The target, a YciI-like protein from Pseudomonadota: MKNIFVVILRYIVPIETIDEYRSAHLNFLDHLYTKGVFITSGTQNPRSGGIMLAKAENRSALKTILAEDPFNVHNLAEYQIIEFTPTRYSEKFKAILDETQ

The starting binder, a nanobody numbered sequentially rather than by an antibody scheme: EVQLVESGGGLVQPGGSLRLSCAASGVTFSDSQMGWFRQAPGKGREFVATHTIIGGGGRTNYADSVKGRFTISRDNAGNSVYLQMNSLRAEDTAVYYCLFRDLSGDFWPGRYRYWGQGTQVTVSS

Computed backbone of the complex, before any changes:
Amino acid sequence: MKNIFVVILRYIVPIETIDEYRSAHLNFLDHLYTKGVFITSGTQNPRSGGIMLAKAENRSALKTILAEDPFNVHNLAEYQIIEFTPTRYSEKFKAILDETQ
Amino acid sequence: EVQLVESGGGLVQPGGSLRLSCAASGVTFSDSQMGWFRQAPGKGREFVATHTIIGGGGRTNYADSVKGRFTISRDNAGNSVYLQMNSLRAEDTAVYYCLFRDLSGDFWPGRYRYWGQGTQVTVSS
Repeated sequence: MKNIFVVILRYIVPIETIDEYRSAHLNFLDHLYTKGVFITSGTQNPRSGGIMLAKAENRSALKTILAEDPFNVHNLAEYQIIEFTPTRYSEKFKAILDETQ
Repeated sequence: EVQLVESGGGLVQPGGSLRLSCAASGVTFSDSQMGWFRQAPGKGREFVATHTIIGGGGRTNYADSVKGRFTISRDNAGNSVYLQMNSLRAEDTAVYYCLFRDLSGDFWPGRYRYWGQGTQVTVSS
């Protein structure tokens, strides 16, 4: 069973600037959802950044993918990558973990 | 201490070429991003190009406005980055800043992001 990655983004520019690149960022995420890299993502509450849950081949592969995020390319956010091994999960979540190409 | 030194700017006619260089010292080059941003008078700092090394693999990204005209490259040691600018246009006039970002860990904080002092590029008849 592959490890799961939590990616935490913290905005480092005004929210107005983030909003200028939001469509590009969402397009980046949509592409990766289609490839099965991202499981879910969302805006932090209060709105200070984002969180993504990803399934990737390894840490280096995920870092390569994240380097192309428009928020990263344009220097709009800081990133933290936390890897963990799922040891307990709901039955529905197991199907997500087991679907590997 | 991290130091970035840009060079290669100058005055050039439209359609001409320039090659910018940025030398980095005081950094580790394993997983890192180097690149170029520019700032025209009265505007904010704009992304131009990056060269990213992760796991020994290099990747490049370009702003749409420069694709096909500009080429970013990095020397074998990874401590210098270059921007070959061809078919220059008046709208390319700006101060060009070198960027370095350390990506070697799982935490990519702003304090590992470094900027050079800038080099002026002027495209004028």

The site on the target has a helical part, including Arg59, Lys63, Leu66, Ala67, Glu68 and Asn72 to His74, which leads through Asn75 to a strand running from Ala77 to Ile81. The binder's CDR3 lies along that strand, while its framework residues Phe37 and Phe47 meet the target around His74.

All structures and binding changes here are a model's predictions, not observations. Each mutant is compared with its parent, the best design up to that point.

## Mutant 1: Arg101 to Lys

Replacing Arg101 with Lys in CDR3 improves predicted affinity. Arginine hydrogen-bonds to the side chain and backbone of the target's Asn72. Lysine keeps these bonds and also reaches the target's Asn75, which loses its bond to the binder's Arg113. The compact amino group may fit between the asparagines more easily than a broad guanidinium. This mutant becomes the parent.

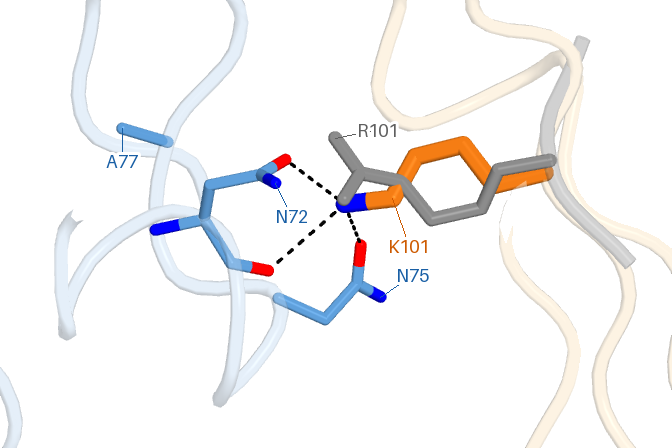
Arg101 to Lys near the target's Asn72, Asn75 and Ala77, with the old side chain gray, the new one orange and target residues blue. Throughout, dashed lines are the polar contacts of just the one model drawn; the text counts only contacts that most of the models share.

## Mutant 2: Pro109 to Ile

CDR3 is changed by Pro109 to Ile, and binding is predicted to strengthen. Proline only grazes the target's Glu78. Isoleucine settles against the target's Lys63, Leu66, Tyr79 and Ile81 and pairs with the backbone of Tyr79. Unlike proline it has a backbone NH to offer a strand, which, with the added hydrophobic contact, probably outweighs the loss of binder Asp106's salt bridge to target Arg59. The replacement is carried forward.

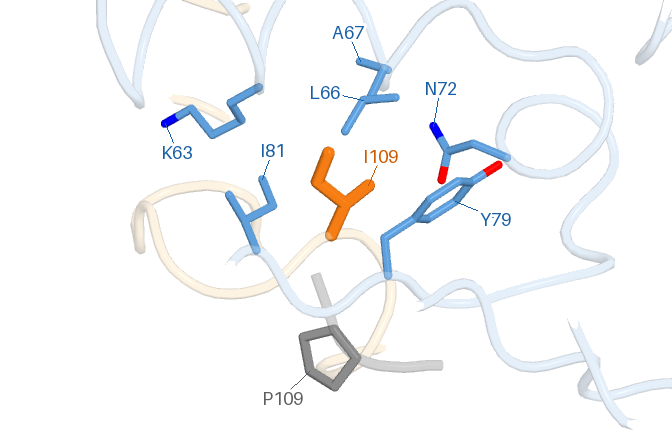
Pro109 to Ile, with the old binder laid onto the new pose, near the target's Lys63, Leu66, Tyr79 and Ile81.

## Mutant 3: Arg111 to Ser

With Arg111 to Ser, modelled engagement with the target fades. This CDR3 arginine lies against the target's Glu78 and forms a salt bridge with it. Serine is short and uncharged and hardly reaches the glutamate, so the lost charge pair is a likely cause. The parent stays.

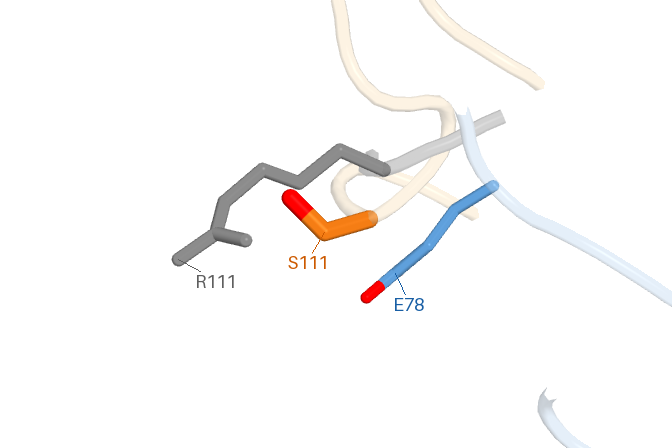
Arg111 to Ser beside the target's Glu78.

## Mutant 4: Asp106 to Tyr

Asp106 to Tyr is predicted to leave binding about the same. In this parent, the CDR3 aspartate rests against the target's Arg59 without a salt bridge. Tyrosine keeps that contact and adds a hydrogen bond through its backbone, while the binder's Lys101 loses its bond to target Asn75. The exchange appears even, and Asp106 is retained.

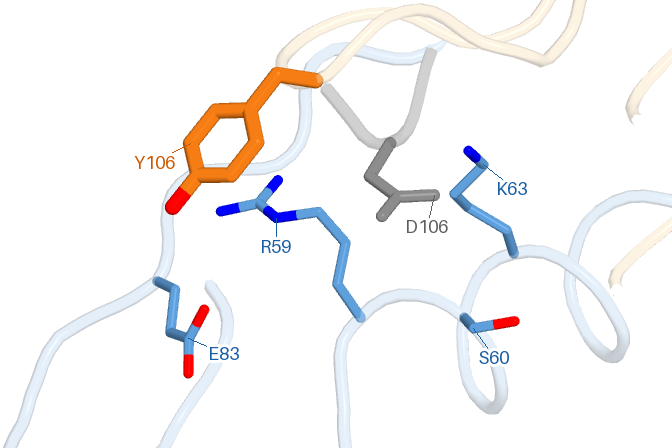
Asp106 to Tyr near the target's Arg59, Ser60, Lys63 and Glu83.

## Mutant 5: Phe107 to Leu

Predicted affinity is essentially unaltered by Phe107 to Leu. Leucine gives up the ring's contact with the target's Arg59 but preserves backbone pairing with the target's Ile81. At this CDR3 position the main chain seems to matter more than the ring. The parent is unchanged.

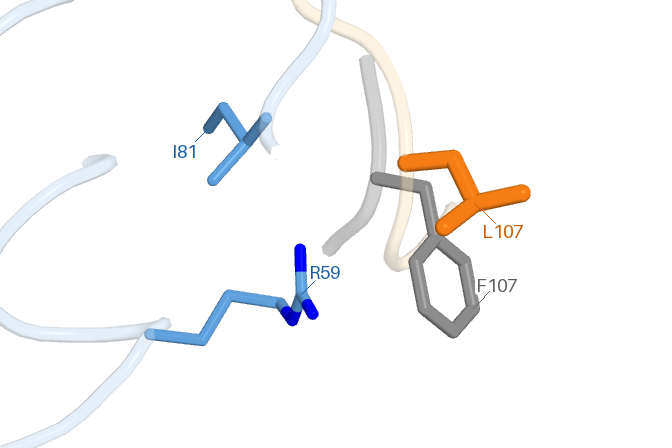
Phe107 to Leu near the target's Arg59 and Ile81.

## Mutant 6: Ser104 to Asp

The binder is changed by Ser104 to Asp, with no net effect on computed binding. Serine sits at the fringe of the target's Lys63. Aspartate bonds to that lysine through its backbone, without forming a salt bridge. Nearby in CDR3, Asp106 regains its salt bridge to target Arg59 and takes over pairing with target Ile81 from Phe107. These gains and losses seem to cancel, and the replacement is not kept.

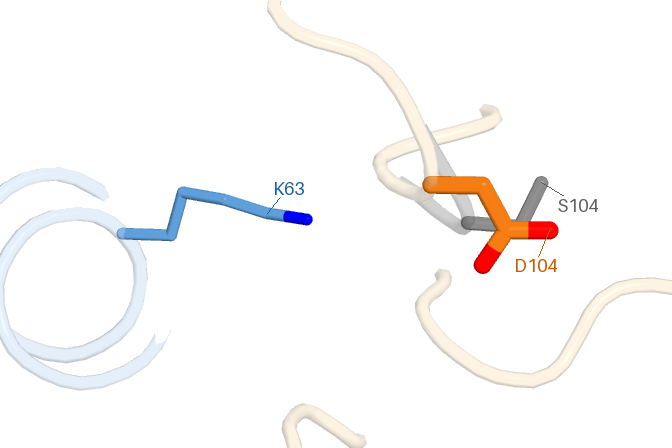
Ser104 to Asp beside the target's Lys63.

## Mutant 7: Gln33 to Lys

The Gln33 to Lys mutant is expected to engage the target more weakly. Either side chain at this CDR1 position only brushes the target's Ala67 and Asn72. The losses lie in CDR3: Lys101 lets go of the backbone of target Asn72, and Trp108 and Ile109 lose contact with target Tyr79 and Leu66, respectively. A second positive charge near Lys101 may unsettle the loop. Gln33 stays.

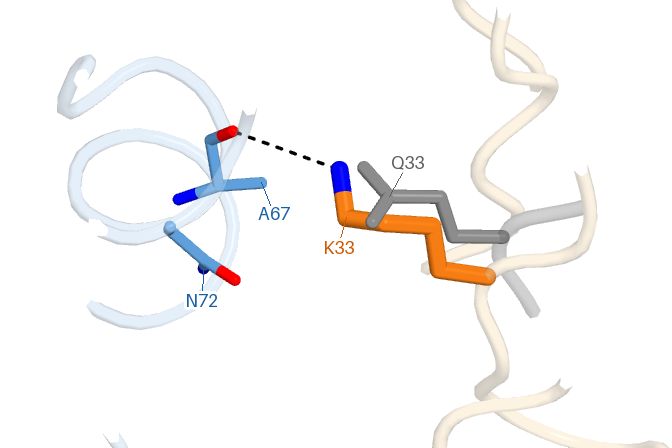
Gln33 to Lys near the target's Ala67 and Asn72.

## Mutant 8: Asp31 to Gly

Asp31 to Gly is predicted to make little difference to binding. It removes a CDR1 salt bridge to the target's Lys63, and glycine makes no lasting contact. However, the backbone of the binder's Gly105 now bonds to that lysine and may compensate. The parent remains as it was.

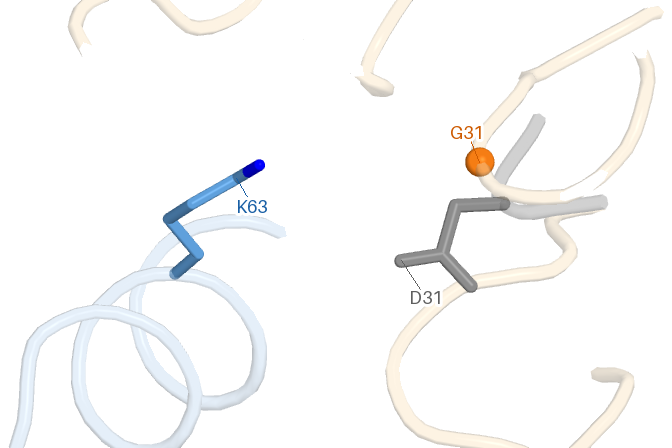
Asp31 to Gly beside the target's Lys63.

## Mutant 9: Leu103 to Gln

Modelled affinity for Leu103 to Gln is about level with the parent's. Both residues hydrogen-bond to the target's Lys63 through the CDR3 backbone, which plausibly explains why a polar side chain can stand in for a hydrophobic one. Leu103 is retained.

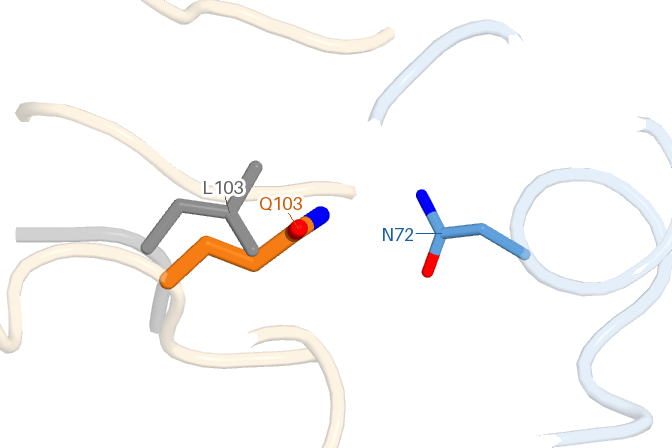
Leu103 to Gln, shown with the target's Asn72.

## Mutant 10: Arg59 to Thr

The binder's own Arg59, in CDR2, is changed to Thr, and no net change in binding is predicted. Its salt bridge with the target's Glu68 becomes a hydrogen bond from threonine. Exposed salt bridges compete with water, so a neutral donor may serve equally well. The parent stays.

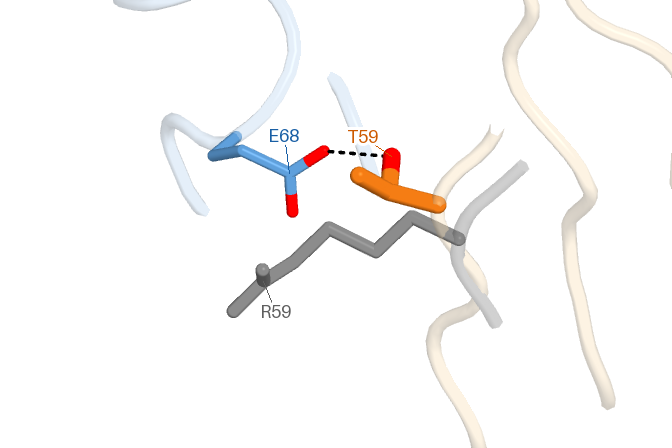
The binder's Arg59 to Thr beside the target's Glu68.

## Mutant 11: Gly105 to Pro, Phe107 to Lys, Arg111 to Met

With Gly105 to Pro, Phe107 to Lys and Arg111 to Met together in CDR3, predicted engagement weakens. Proline, like the glycine, makes only glancing contact. Lys107 bonds through its backbone to target Lys63 instead of pairing with target Ile81, and methionine cannot keep the salt bridge to target Glu78. That last loss echoes Arg111 to Ser, but the blame cannot be assigned to one replacement. None is kept.

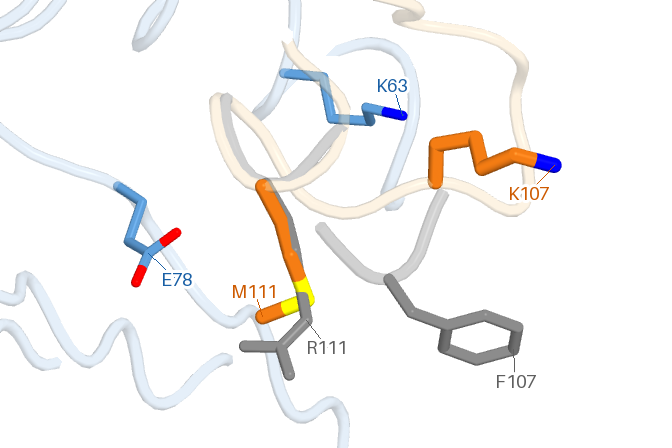
Phe107 to Lys and Arg111 to Met, with the old binder laid onto the new pose, near the target's Lys63 and Glu78.

## Mutant 12: Gly110 to Ser

Gly110 to Ser is predicted to strengthen binding greatly. Glycine only skims the target's Asn72 and Glu78, whereas serine hydrogen-bonds to Glu78 with both its hydroxyl and its backbone. The binder's Gln33 also gains bonds to target Asn72 and the backbone of Ala67.

CDR3 sits differently as well. Trp108 lies among the target's Leu66, Ala67, Tyr79 and Ile81, Ile109 now rests against target Glu78, and Arg111 has no stable contact. Serine, being less flexible than glycine, may help hold this arrangement. This mutant is the new parent.

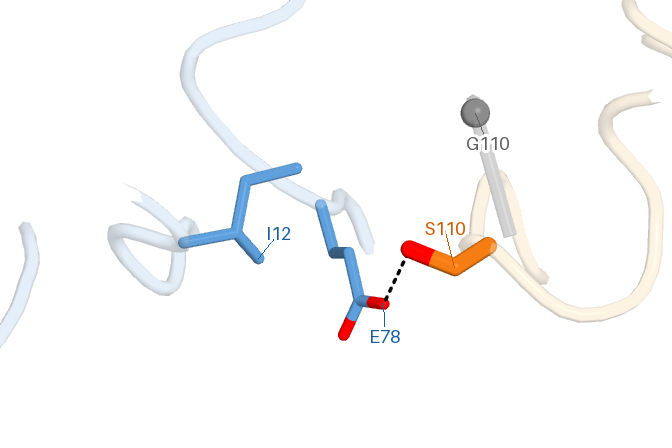
Gly110 to Ser, with the old binder laid onto the new pose, near the target's Ile12 and Glu78.

## Mutant 13: Ile54 to Asn, Trp108 to Phe, Ile109 to Asn

Combining Ile54 to Asn, Trp108 to Phe and Ile109 to Asn severely compromises predicted affinity. In CDR2, Asn54 loses isoleucine's close fit against the target's Ser60 and Lys63. In CDR3, Phe108 keeps the backbone pairing with target Tyr79 but no longer reaches Ala67, Asn72 or Ile81. Asn109 still touches target Glu78, although the binder's Ser110 loses its side-chain bond there. Reduced hydrophobic contact is a reasonable explanation, but the individual effects are not separated. The parent stays.

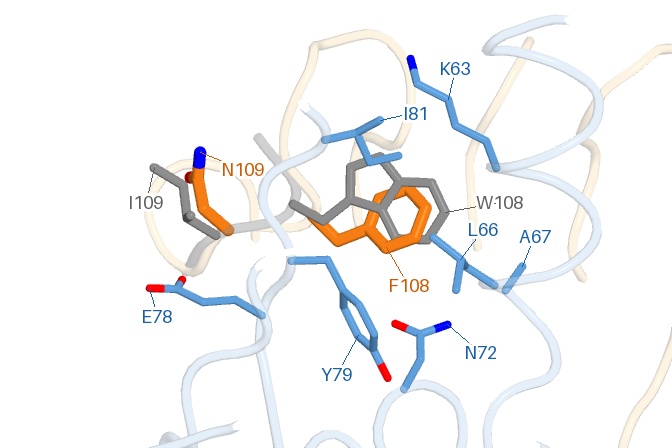
Trp108 to Phe and Ile109 to Asn among the target's Lys63, Leu66, Ala67, Asn72, Glu78, Tyr79 and Ile81.

## Mutant 14: Arg59 to Asn, Phe107 to Leu, Arg111 to Gln

The binder is changed by Arg59 to Asn, Phe107 to Leu and Arg111 to Gln, and predicted binding is enhanced. Asn59 trades the salt bridge to target Glu68 for a hydrogen bond, and Leu107 touches target Gln80 as phenylalanine does. Neither residue at 111 holds a contact, so removing the arginine no longer costs a salt bridge. The contacts do not explain the gain or single out its source. All three replacements are carried forward.

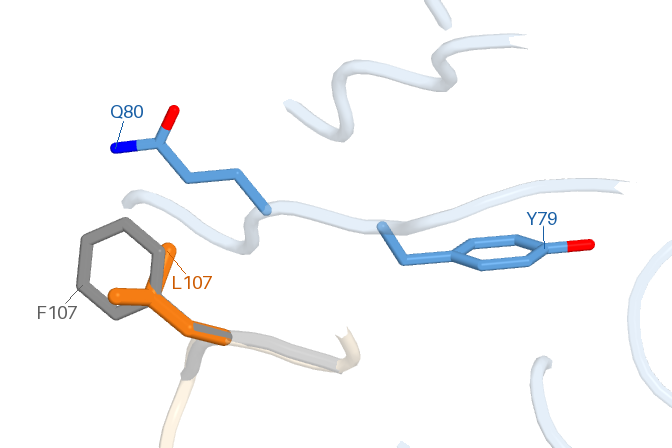
Phe107 to Leu near the target's Tyr79 and Gln80.

## Mutant 15: Asp106 to Tyr

With Asp106 to Tyr in this parent, modelled engagement falls sharply. Here the aspartate forms a salt bridge with the target's Arg59 and pairs with the backbone of the target's Ile81. Tyrosine still contacts Arg59 but loses both interactions, and the binder's Gln33 loses its hydrogen bonds too. The same replacement is neutral in mutant 4, probably because the aspartate there has neither interaction to lose. Asp106 stays.

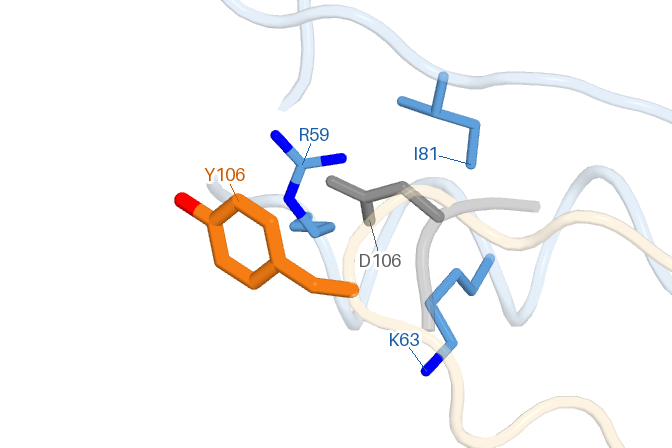
Asp106 to Tyr near the target's Arg59, Lys63 and Ile81.

## Mutant 16: Asn59 to Lys

Asn59 to Lys in CDR2 is predicted to leave binding roughly unchanged. Lysine lies against the target's Glu68 without asparagine's hydrogen bond and without a salt bridge. As with threonine earlier, the position seems tolerant, and charge brings no evident advantage. Asn59 is retained.

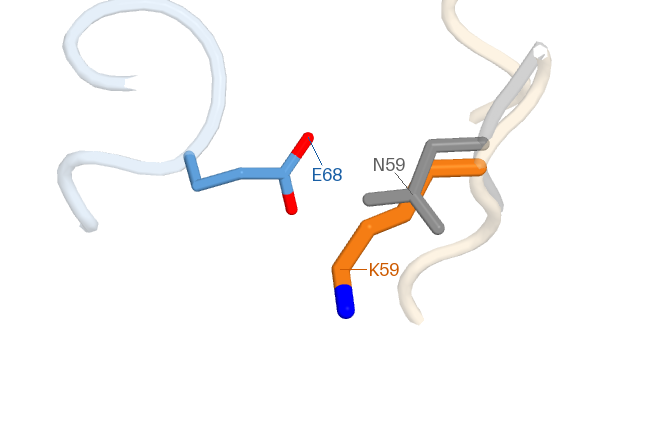
Asn59 to Lys beside the target's Glu68.

## Mutant 17: Thr52 to Leu

Thr52 to Leu lowers predicted affinity. The CDR2 threonine is only just in reach of the target's Ala67. Leucine makes fuller contact, but the binder's Gln33 loses its bond to that alanine's backbone. The added bulk may crowd out a polar interaction worth more than the new contact. The parent stays.

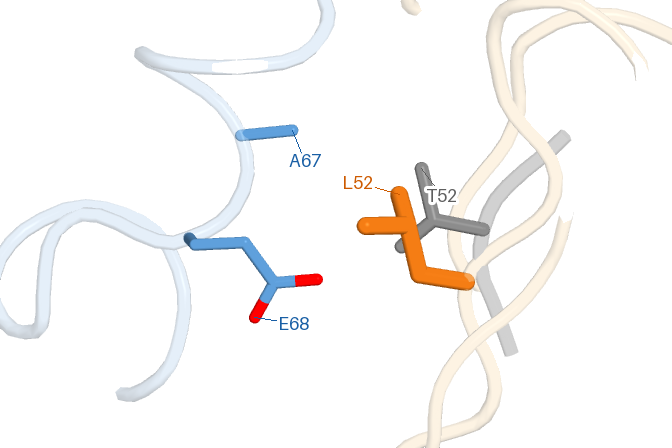
Thr52 to Leu near the target's Ala67 and Glu68.

## What the target asks of a binder

The best design is mutant 14, predicted to bind far better than the start. It carries Arg59 to Asn, Arg101 to Lys, Phe107 to Leu, Pro109 to Ile, Gly110 to Ser and Arg111 to Gln.

Its sequence: EVQLVESGGGLVQPGGSLRLSCAASGVTFSDSQMGWFRQAPGKGREFVATHTIIGGGGNTNYADSVKGRFTISRDNAGNSVYLQMNSLRAEDTAVYYCLFKDLSGDLWISQYRYWGQGTQVTVSS

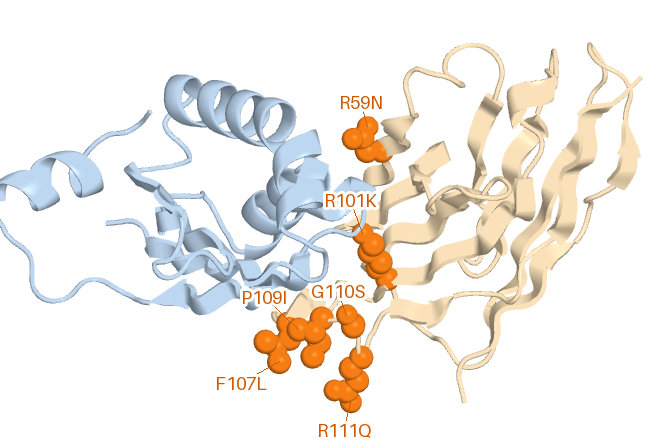
The final complex, with the target pale blue, the binder pale orange and side chains that differ from the start as orange spheres.

The predictions favor a CDR3 that pairs with the target's strand at Tyr79 and Ile81. Along it, they favor an acidic residue at 106 facing target Arg59, a large aromatic at 108 between helix and strand, isoleucine over proline at 109, and a small hydroxyl side chain at 110 for target Glu78. The binder's Lys101 and Gln33 supply hydrogen bonds around target Asn72, while its Phe37 and Phe47, never varied, cover target His74.

Binder positions 31, 59, 103 and 104 tolerate the replacements tried, and leucine suffices at 107. The predictions disfavor lysine at 33, bulk at 52, and making 54 and 109 polar while shrinking 108. They also disfavor removing Asp106 or Arg111 while it holds a salt bridge, so each replacement is best judged against the contacts of its own parent.